The surface covered here belongs to a four-helix bundle protein from Hallella. It spans two helical stretches and their adjoining loops, mixing nonpolar side chains with charged ones. The binder is a nanobody, numbered sequentially rather than by an antibody scheme. All structures and binding outcomes are computer predictions, not measurements.

Target sequence: MTEYNAILEKSKRFAVRIVKLYRYLDKTKVPRALSDQILRSGTSIGANAAEAHLAPSSTDFYCKLGISLKEAKETEYWLYVLHGADFIDGRSYESINDDCVEILKILTAILKNRPNRTGKG

Starting nanobody: EVQLLESGGGLVQPGGSLRLSCAASGRTISGAVLAWFRQAPGKERELVSEIVGIGYTDYADSVKGRFTISRDNSKNTLYLQMNSLKPEDTAVYYCNADDPLEPDGNVYWGQGTLVTVSS

This is the structural model for those sequences.
């Protein structure tokens, strides 16, 4: 699956960006709880996507990618909060958030292509 | 990409003041970690002060209360106001920019500006 290979590569690079963001935030007055949350959610996207490779069934594969999508949505929320509270500037926010949104779009497309059980096409 | 140019160094008597400037050219440095380092003869380069792109500052203990780091984003320029200068402040002062939030961010150094504090 070409989209799955793309998500593996993009989520690895994104996890590295999130770790760099976490280190940057350590130099600010951001509450530790906020930086810890985005670190967890942002790095979990790729971790869950990688686990899907070992899924014993199609159902488990899409379940793992569903978890990756949830973590990507959570990460998008934390990026909005960090920017809105002035912990990162608009240019940095847009650059990181664009990567997050790209991951969201790919995961959404993969999950929509799951074998159709409702008859929608 | 980014070029950093320090200015404002010179010879000053103890107790005097100097203001160092670091002009950045190329792209905007608003999201970067900006810093002043110094290196005295025969010593290792040391952090003097840093400012995180949105305005959080930190200082080496030896300069707290005497030095003030600031930035002007409209001029893409970093400053170091040095008051109550002492002979032990004599060093080459370097501007440094680290841009960890950019996908291809690098660490940049200026060429340095000499500050001599001598009676």
């Amino acid at each position: 699956m070409t989209e799955y290979n793309a998500i593996l590569e993009k989520s690895k690079r994104f996890a590295v960006r999130i770790v760099k963001l976490y280190r940057y935030l350590d130099k600010t007055k951001v509450p530790r709880a906020l930086s810890d949350q985005i670190l967890r959610s942002g790095t979990s996207i790729g971790a869950n996507a990688a686990e899907a490779h070992l899924a014993p069934s199609s159902t488990d594969f899409y379940c793992k990618l569903g978890i990756s999508l949830k973590e990507a949505k959570e990460t998008e929320y934390w990026l909005y909060v960090l920017h809105g509270a002035d912990f990162i500037d608009g240019r940095s926010y847009e650059s990181i958030n664009d990567d997050c949104v790209e991951i969201l779009k790919i995961l959404t497309a993969i999950l929509k292509n799951r074998p159709n059980r409702t008859g929608k096409g | 990409e980014v070029q950093l140019l320090e200015s404002g160094g010179g010879l000053v008597q103890p107790g005097g003041s100097l203001r160092l400037s670091c002009a950045a050219s190329g792209r905007t440095i608003s999201g970067a970690v900006l810093a002043w380092f110094r290196q005295a003869p025969g010593k290792e380069r040391e952090l003097v002060s840093e400012i995180v792109g949105i305005g959080y500052t930190d200082y080496a203990d030896s300069v707290k209360g005497r030095f003030t780091i600031s930035r002007d984003n409209s001029k893409n320029t970093l400053y170091l106001q040095m008051n109550s200068l002492k002979p032990e402040d004599t060093a080459v002062y370097y501007c440094n920019a680290d841009d960890p939030l950019e996908p291809d961010g690098n660490v940049y150094w200026g060429q340095g500006t000499l500050v001599t504090v001598s009676s």

Each mutant is compared with the parent sequence, meaning the best design so far, which stays in place unless a mutant surpasses it.

The G53P+I54Y+L101E mutant is predicted to bind far less favorably than the parent sequence. No reliable pose emerges. Binder Gly53 and Ile54 only graze the target, but Leu101 in CDR3 nestles among target Leu21, Tyr24, Ser92 and Ile96, its backbone hydrogen-bonding to Arg17. Burying a charge in that largely nonpolar pocket is plausibly costly.

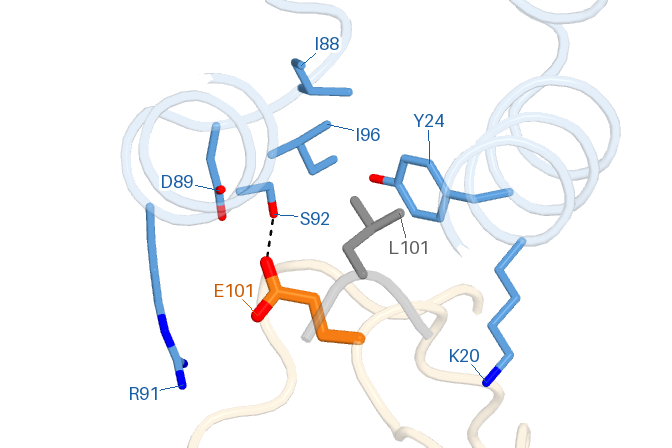
L101E near target Tyr24, Ser92 and Ile96, with the old side chain gray, the new one orange and target residues blue. Each close-up shows one of several predicted models, with close polar atoms joined by dashes; the text goes by what most predictions agree on, which may be fewer bonds.

With R27N+L101E+P103I, binding would probably be severely compromised. The replacements remove CDR1 Arg27 from beside the like-charged target Arg91 and alter Pro103, which rests on target Arg17. The complex cannot be placed with confidence, and the recurring Glu101 is the natural suspect.

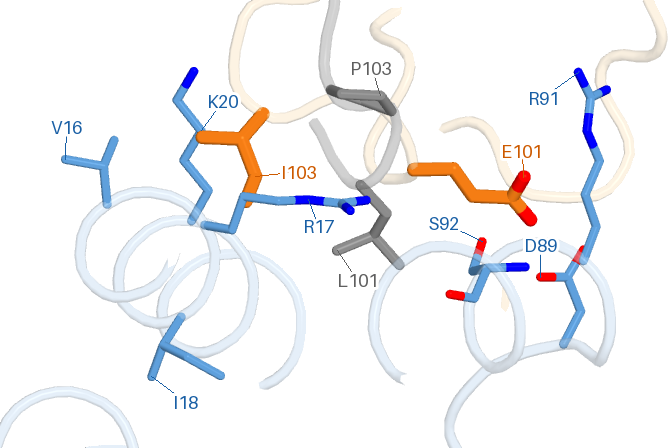
L101E and P103I laid onto the earlier pose, near target Arg17, Lys20 and Ser92.

As a result of R27E+Y56E+L101N, much predicted affinity is lost. Again the pose is uncertain. Glu27 could in principle complement target Arg91, but the mutant gives up both the pocket leucine and CDR2 Tyr56, whose ring lies against target Thr28 and Lys29.

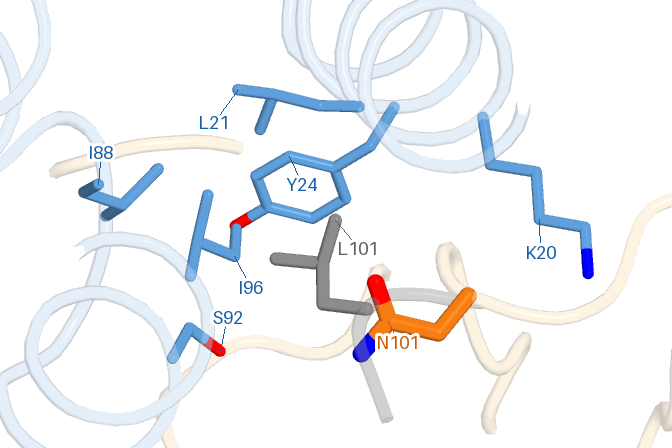
L101N among target Leu21, Tyr24 and Ile96.

For V52A+I54K+E102Q, computed binding increases, and this becomes the parent sequence. In CDR2, Lys54 forms a salt bridge with target Asp86, which isoleucine merely brushed. The smaller Ala52 largely lets go of target Tyr24 and Lys27, while binder Tyr56 gains contact with Lys27. Gln102 surrenders the salt bridge to target Arg91. The new charge pair may outweigh these losses, though no replacement is tested alone.

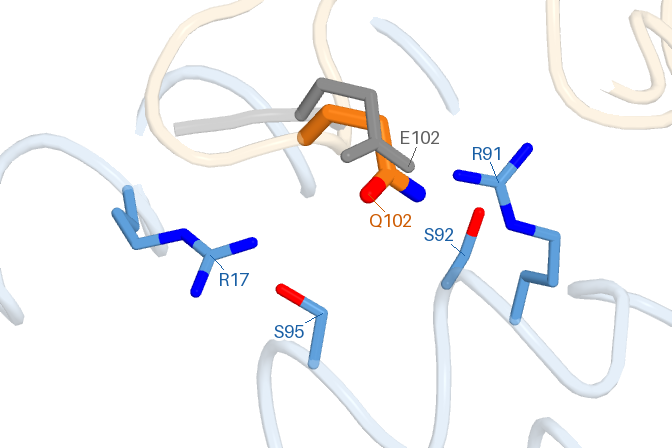
E102Q near target Arg17, Arg91, Ser92 and Ser95.

Y56N+P100H+L101Q appears, in the model, to impair binding greatly. No dependable pose remains. The binder loses its ring against target Lys27 and Thr28, its proline beside Tyr24, and its pocket leucine. Polar substitutes probably cover these surfaces poorly.

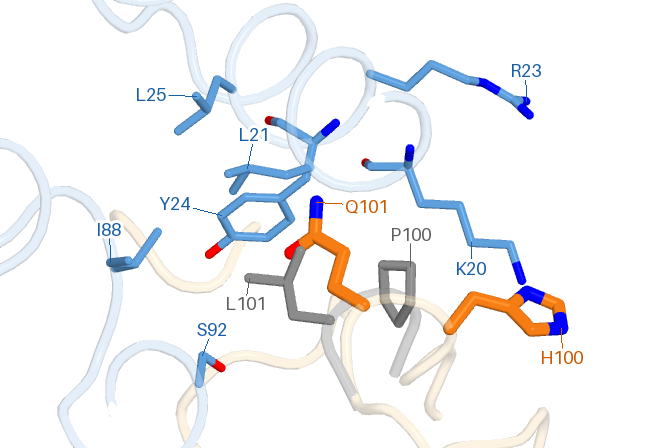
L101Q and P100H laid onto the earlier pose, near target Lys20, Leu21 and Tyr24.

D99E+N106G is likely a better binder than the parent sequence, and both CDR3 replacements are carried forward. Neither original residue touches the target consistently. The longer Glu99 just reaches target Arg91, Gly106 stays out of contact, and binder Gly31 loses a backbone hydrogen bond to target Asp89. These contacts do not explain the gain.

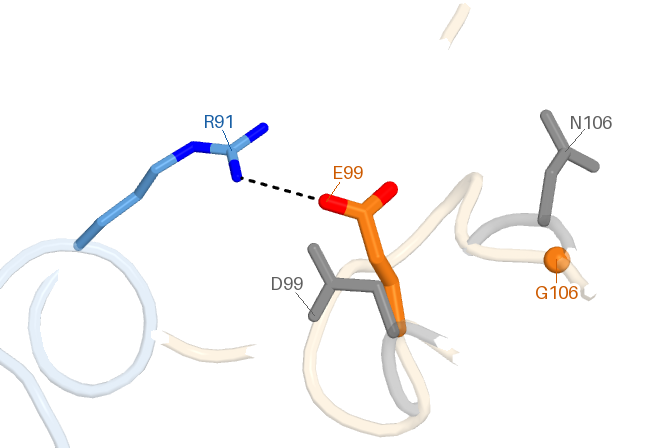
D99E and N106G, shown with target Arg91.

In the modelled complex, K54D+P100I+L101V binds less favorably than the parent sequence. Asp54 abandons target Asp86, now a like charge, for target Thr28 and the Lys29 backbone. Ile100 adds contact with target Lys20, while Val101 stays in the pocket, trading Ile88 and Ser92 for Ile96. The broken salt bridge or the shorter pocket residue could be responsible.

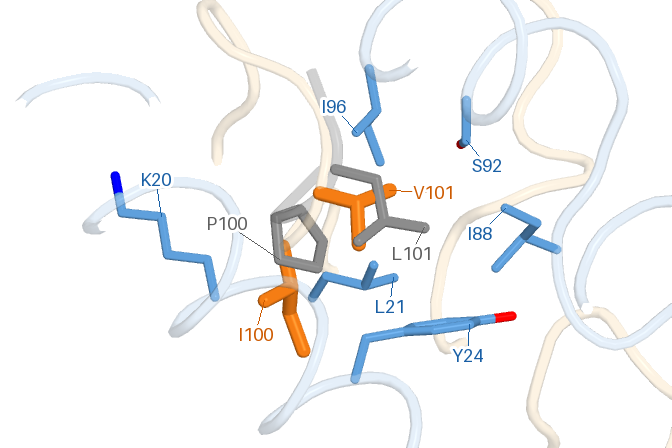
L101V and P100I near target Lys20, Leu21, Tyr24 and Ile96.

With G55R+Q102E+P103A, binding would probably improve, so this mutant is the new parent sequence. Glu102 exchanges a hydrogen bond to target Ser92 for the restored salt bridge with Arg91, a plausible source of the gain. Arg55 skims target Phe87, Ala103 eases away from target Arg17, and binder Lys54 settles against target Asp86.

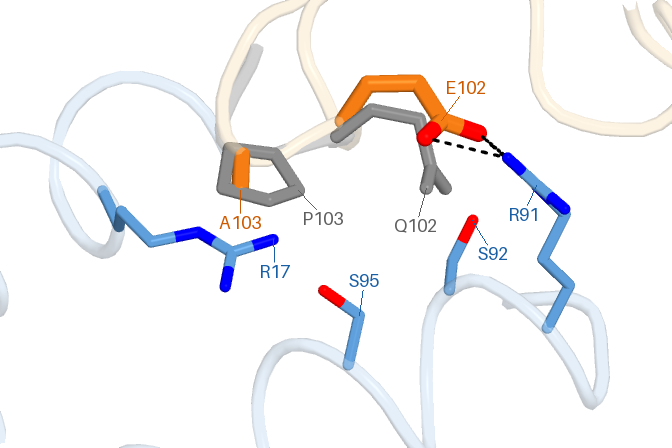
Q102E and P103A near target Arg17, Arg91 and Ser95.

K54R+R55M+A103M costs predicted affinity. Arg54 keeps contact with target Asp86 and adds a salt bridge, Met103 leans on target Arg17, and Met55 loses only a glancing touch on target Phe87. The contacts look richer, so they leave the decline unexplained.

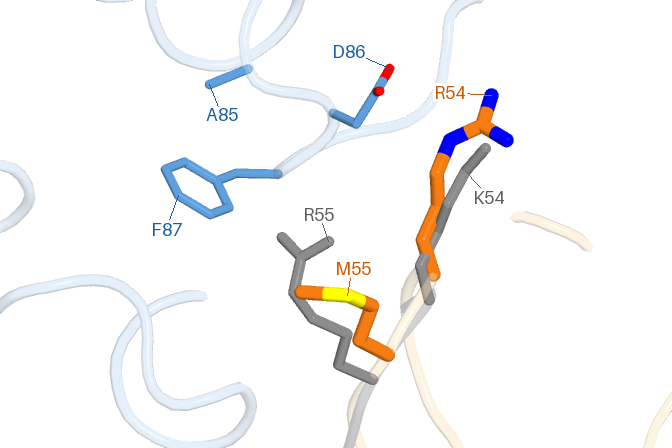
K54R and R55M beside target Ala85, Asp86 and Phe87.

For S30N+Y56Q+L101W, computed binding decreases sharply. In CDR1, Asn30 loses the hydrogen bond that serine makes to target Asp89, and Gln56 no longer covers target Lys27. Trp101 reaches target Ile96 but leaves Leu21, while binder Pro100 shifts from target Tyr24 to Lys20. Tryptophan may be too bulky to sit as leucine does.

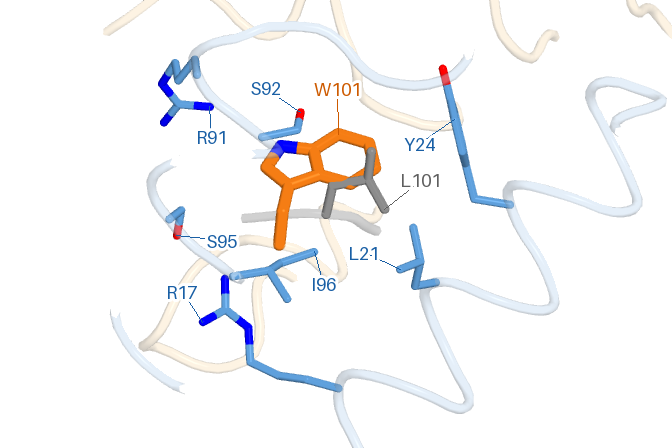
L101W among target Arg17, Leu21, Tyr24 and Ile96.

R27P+S30I+A52F appears to weaken modelled binding drastically. No trustworthy pose is found. Proline removes the binder arginine lying along target Arg91, isoleucine has no hydroxyl to offer target Asp89, and phenylalanine may crowd target Tyr24 and Thr28. Any of these could contribute.

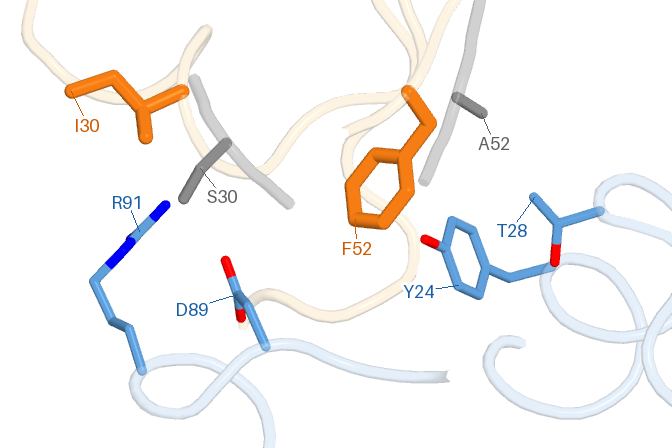
A52F and S30I near target Tyr24, Thr28 and Asp89.

S30N+L101I is likely a much poorer binder than the parent sequence. Ile101 keeps leucine's contacts with target Arg17, Leu21, Tyr24 and Ser92, whereas Asn30 touches target Asp89 without hydrogen-bonding to it. That points toward the missing serine, although isoleucine's different branching may also matter.

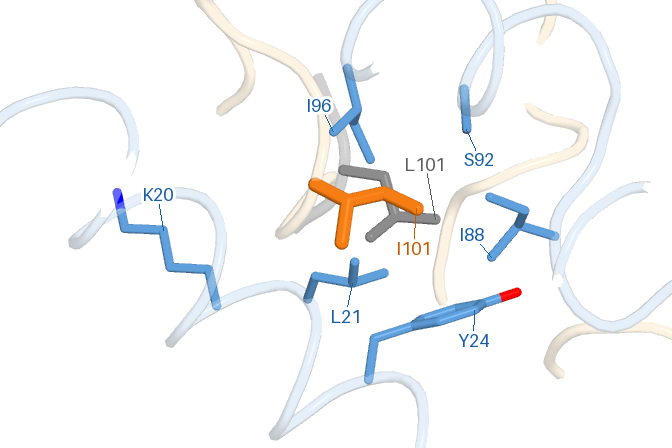
L101I among target Leu21, Tyr24, Ser92 and Ile96.

The G31V+R55I mutant is computed to bind far less favorably. Binder Gly31 lies lightly against target Tyr24, Asp89 and Ser92. Valine there presses on Asp89, and the neighboring Ser30 loses its hydrogen bond to that residue, suggesting there is little room for a side chain. Ile55 also drops the faint contact with target Phe87.

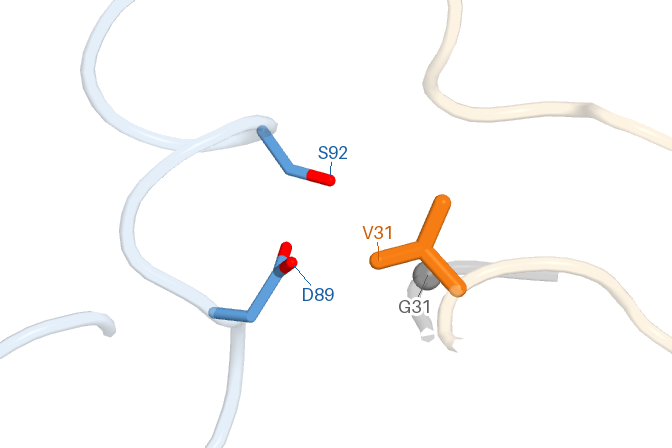
G31V beside target Asp89 and Ser92.

With E50D+P100D+E102Q, binding would probably suffer badly. Asp50 preserves the CDR2 salt bridge to target Lys27. Asp100 finds target Arg23 but gives up proline's contact with Tyr24, and Gln102 swaps the Arg91 salt bridge for a hydrogen bond to target Ser92. Since Gln102 also occurs in an earlier improved mutant, the lost cover over Tyr24 deserves suspicion too.

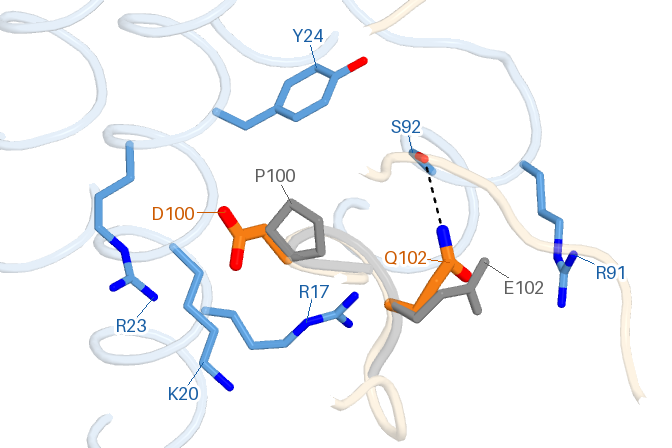
E102Q and P100D near target Arg23, Tyr24, Arg91 and Ser92.

As a result of A52V+D58S+E102D, predicted affinity is lost. Val52 regains target Tyr24 and Lys27, but binder Val33 and Tyr56 come away from Lys27, and Lys54 from target Asp86. Position 58 makes no lasting contact either way. Asp102 forms no salt bridge with target Arg91, presumably because it is shorter than glutamate.

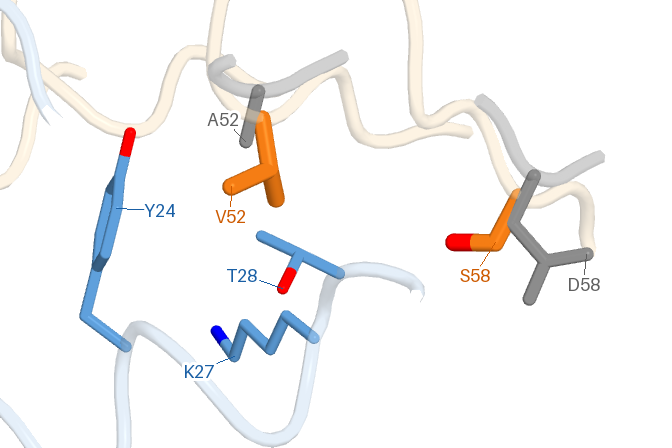
A52V and D58S, shown with target Tyr24, Lys27 and Thr28.

For A52S+K54L+E102Y, computed binding falls steeply. Leu54 leaves target Asp86, and Tyr102 lies against target Arg91 and Ser92 without a charge to pair. Ser52 makes only light contact, binder Val33 and Tyr56 release target Lys27, and Gly53 loses its backbone hydrogen bond to target Tyr24. A new backbone hydrogen bond from Ala103 to target Ser95 apparently cannot compensate.

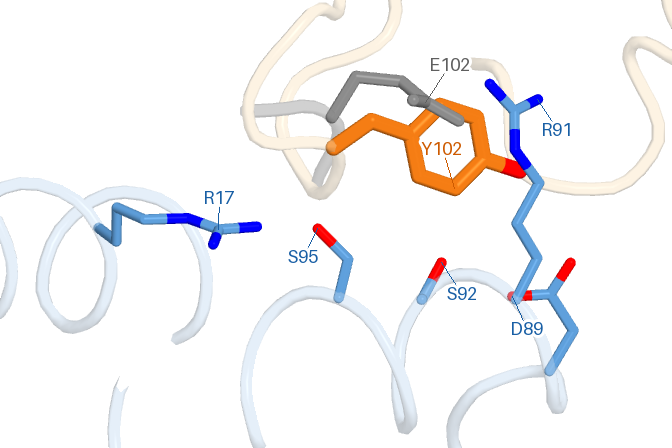
E102Y near target Arg17, Arg91 and Ser92.

The best design overall is the one reached with G55R+Q102E+P103A. It differs from the start by V52A+I54K+G55R+D99E+P103A+N106G, with Glu102 restored. It is predicted to bind far better than the starting nanobody, through a confidently modelled interface.

Final nanobody: EVQLLESGGGLVQPGGSLRLSCAASGRTISGAVLAWFRQAPGKERELVSEIAGKRYTDYADSVKGRFTISRDNSKNTLYLQMNSLKPEDTAVYYCNADEPLEADGGVYWGQGTLVTVSS

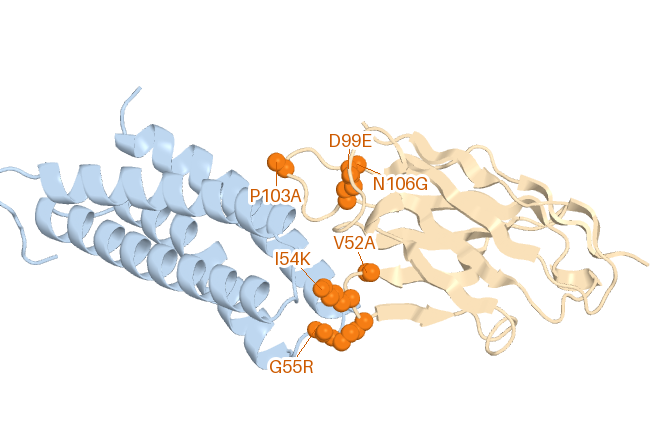
The whole final complex, with the target pale blue, the binder pale orange and side chains that differ from the start as orange spheres.

Because the replacements come in groups, the lessons for single positions are inferences. The predictions favor leucine at binder position 101, seated among target Leu21, Tyr24 and Ser92 with its backbone bonded to Arg17. Every mutant that replaces it fares worse, whether the substitute is charged, polar, bulky or differently branched. Around this center, they favor nonpolar cover of target Tyr24 by Val33 and Pro100, Tyr56 across target Lys27 to Lys29, and a small alanine at 52.

At the rim, the predictions favor Glu50 facing target Lys27, Lys54 beside target Asp86, and Glu102 reaching target Arg91. They also favor Ser30 hydrogen-bonded to target Asp89, with glycine next door at 31. Avoid crowding that pair, putting an acid or leucine at 54, or exchanging the cover over Tyr24 for a charge. An added contact or salt bridge does not by itself ensure better predicted binding.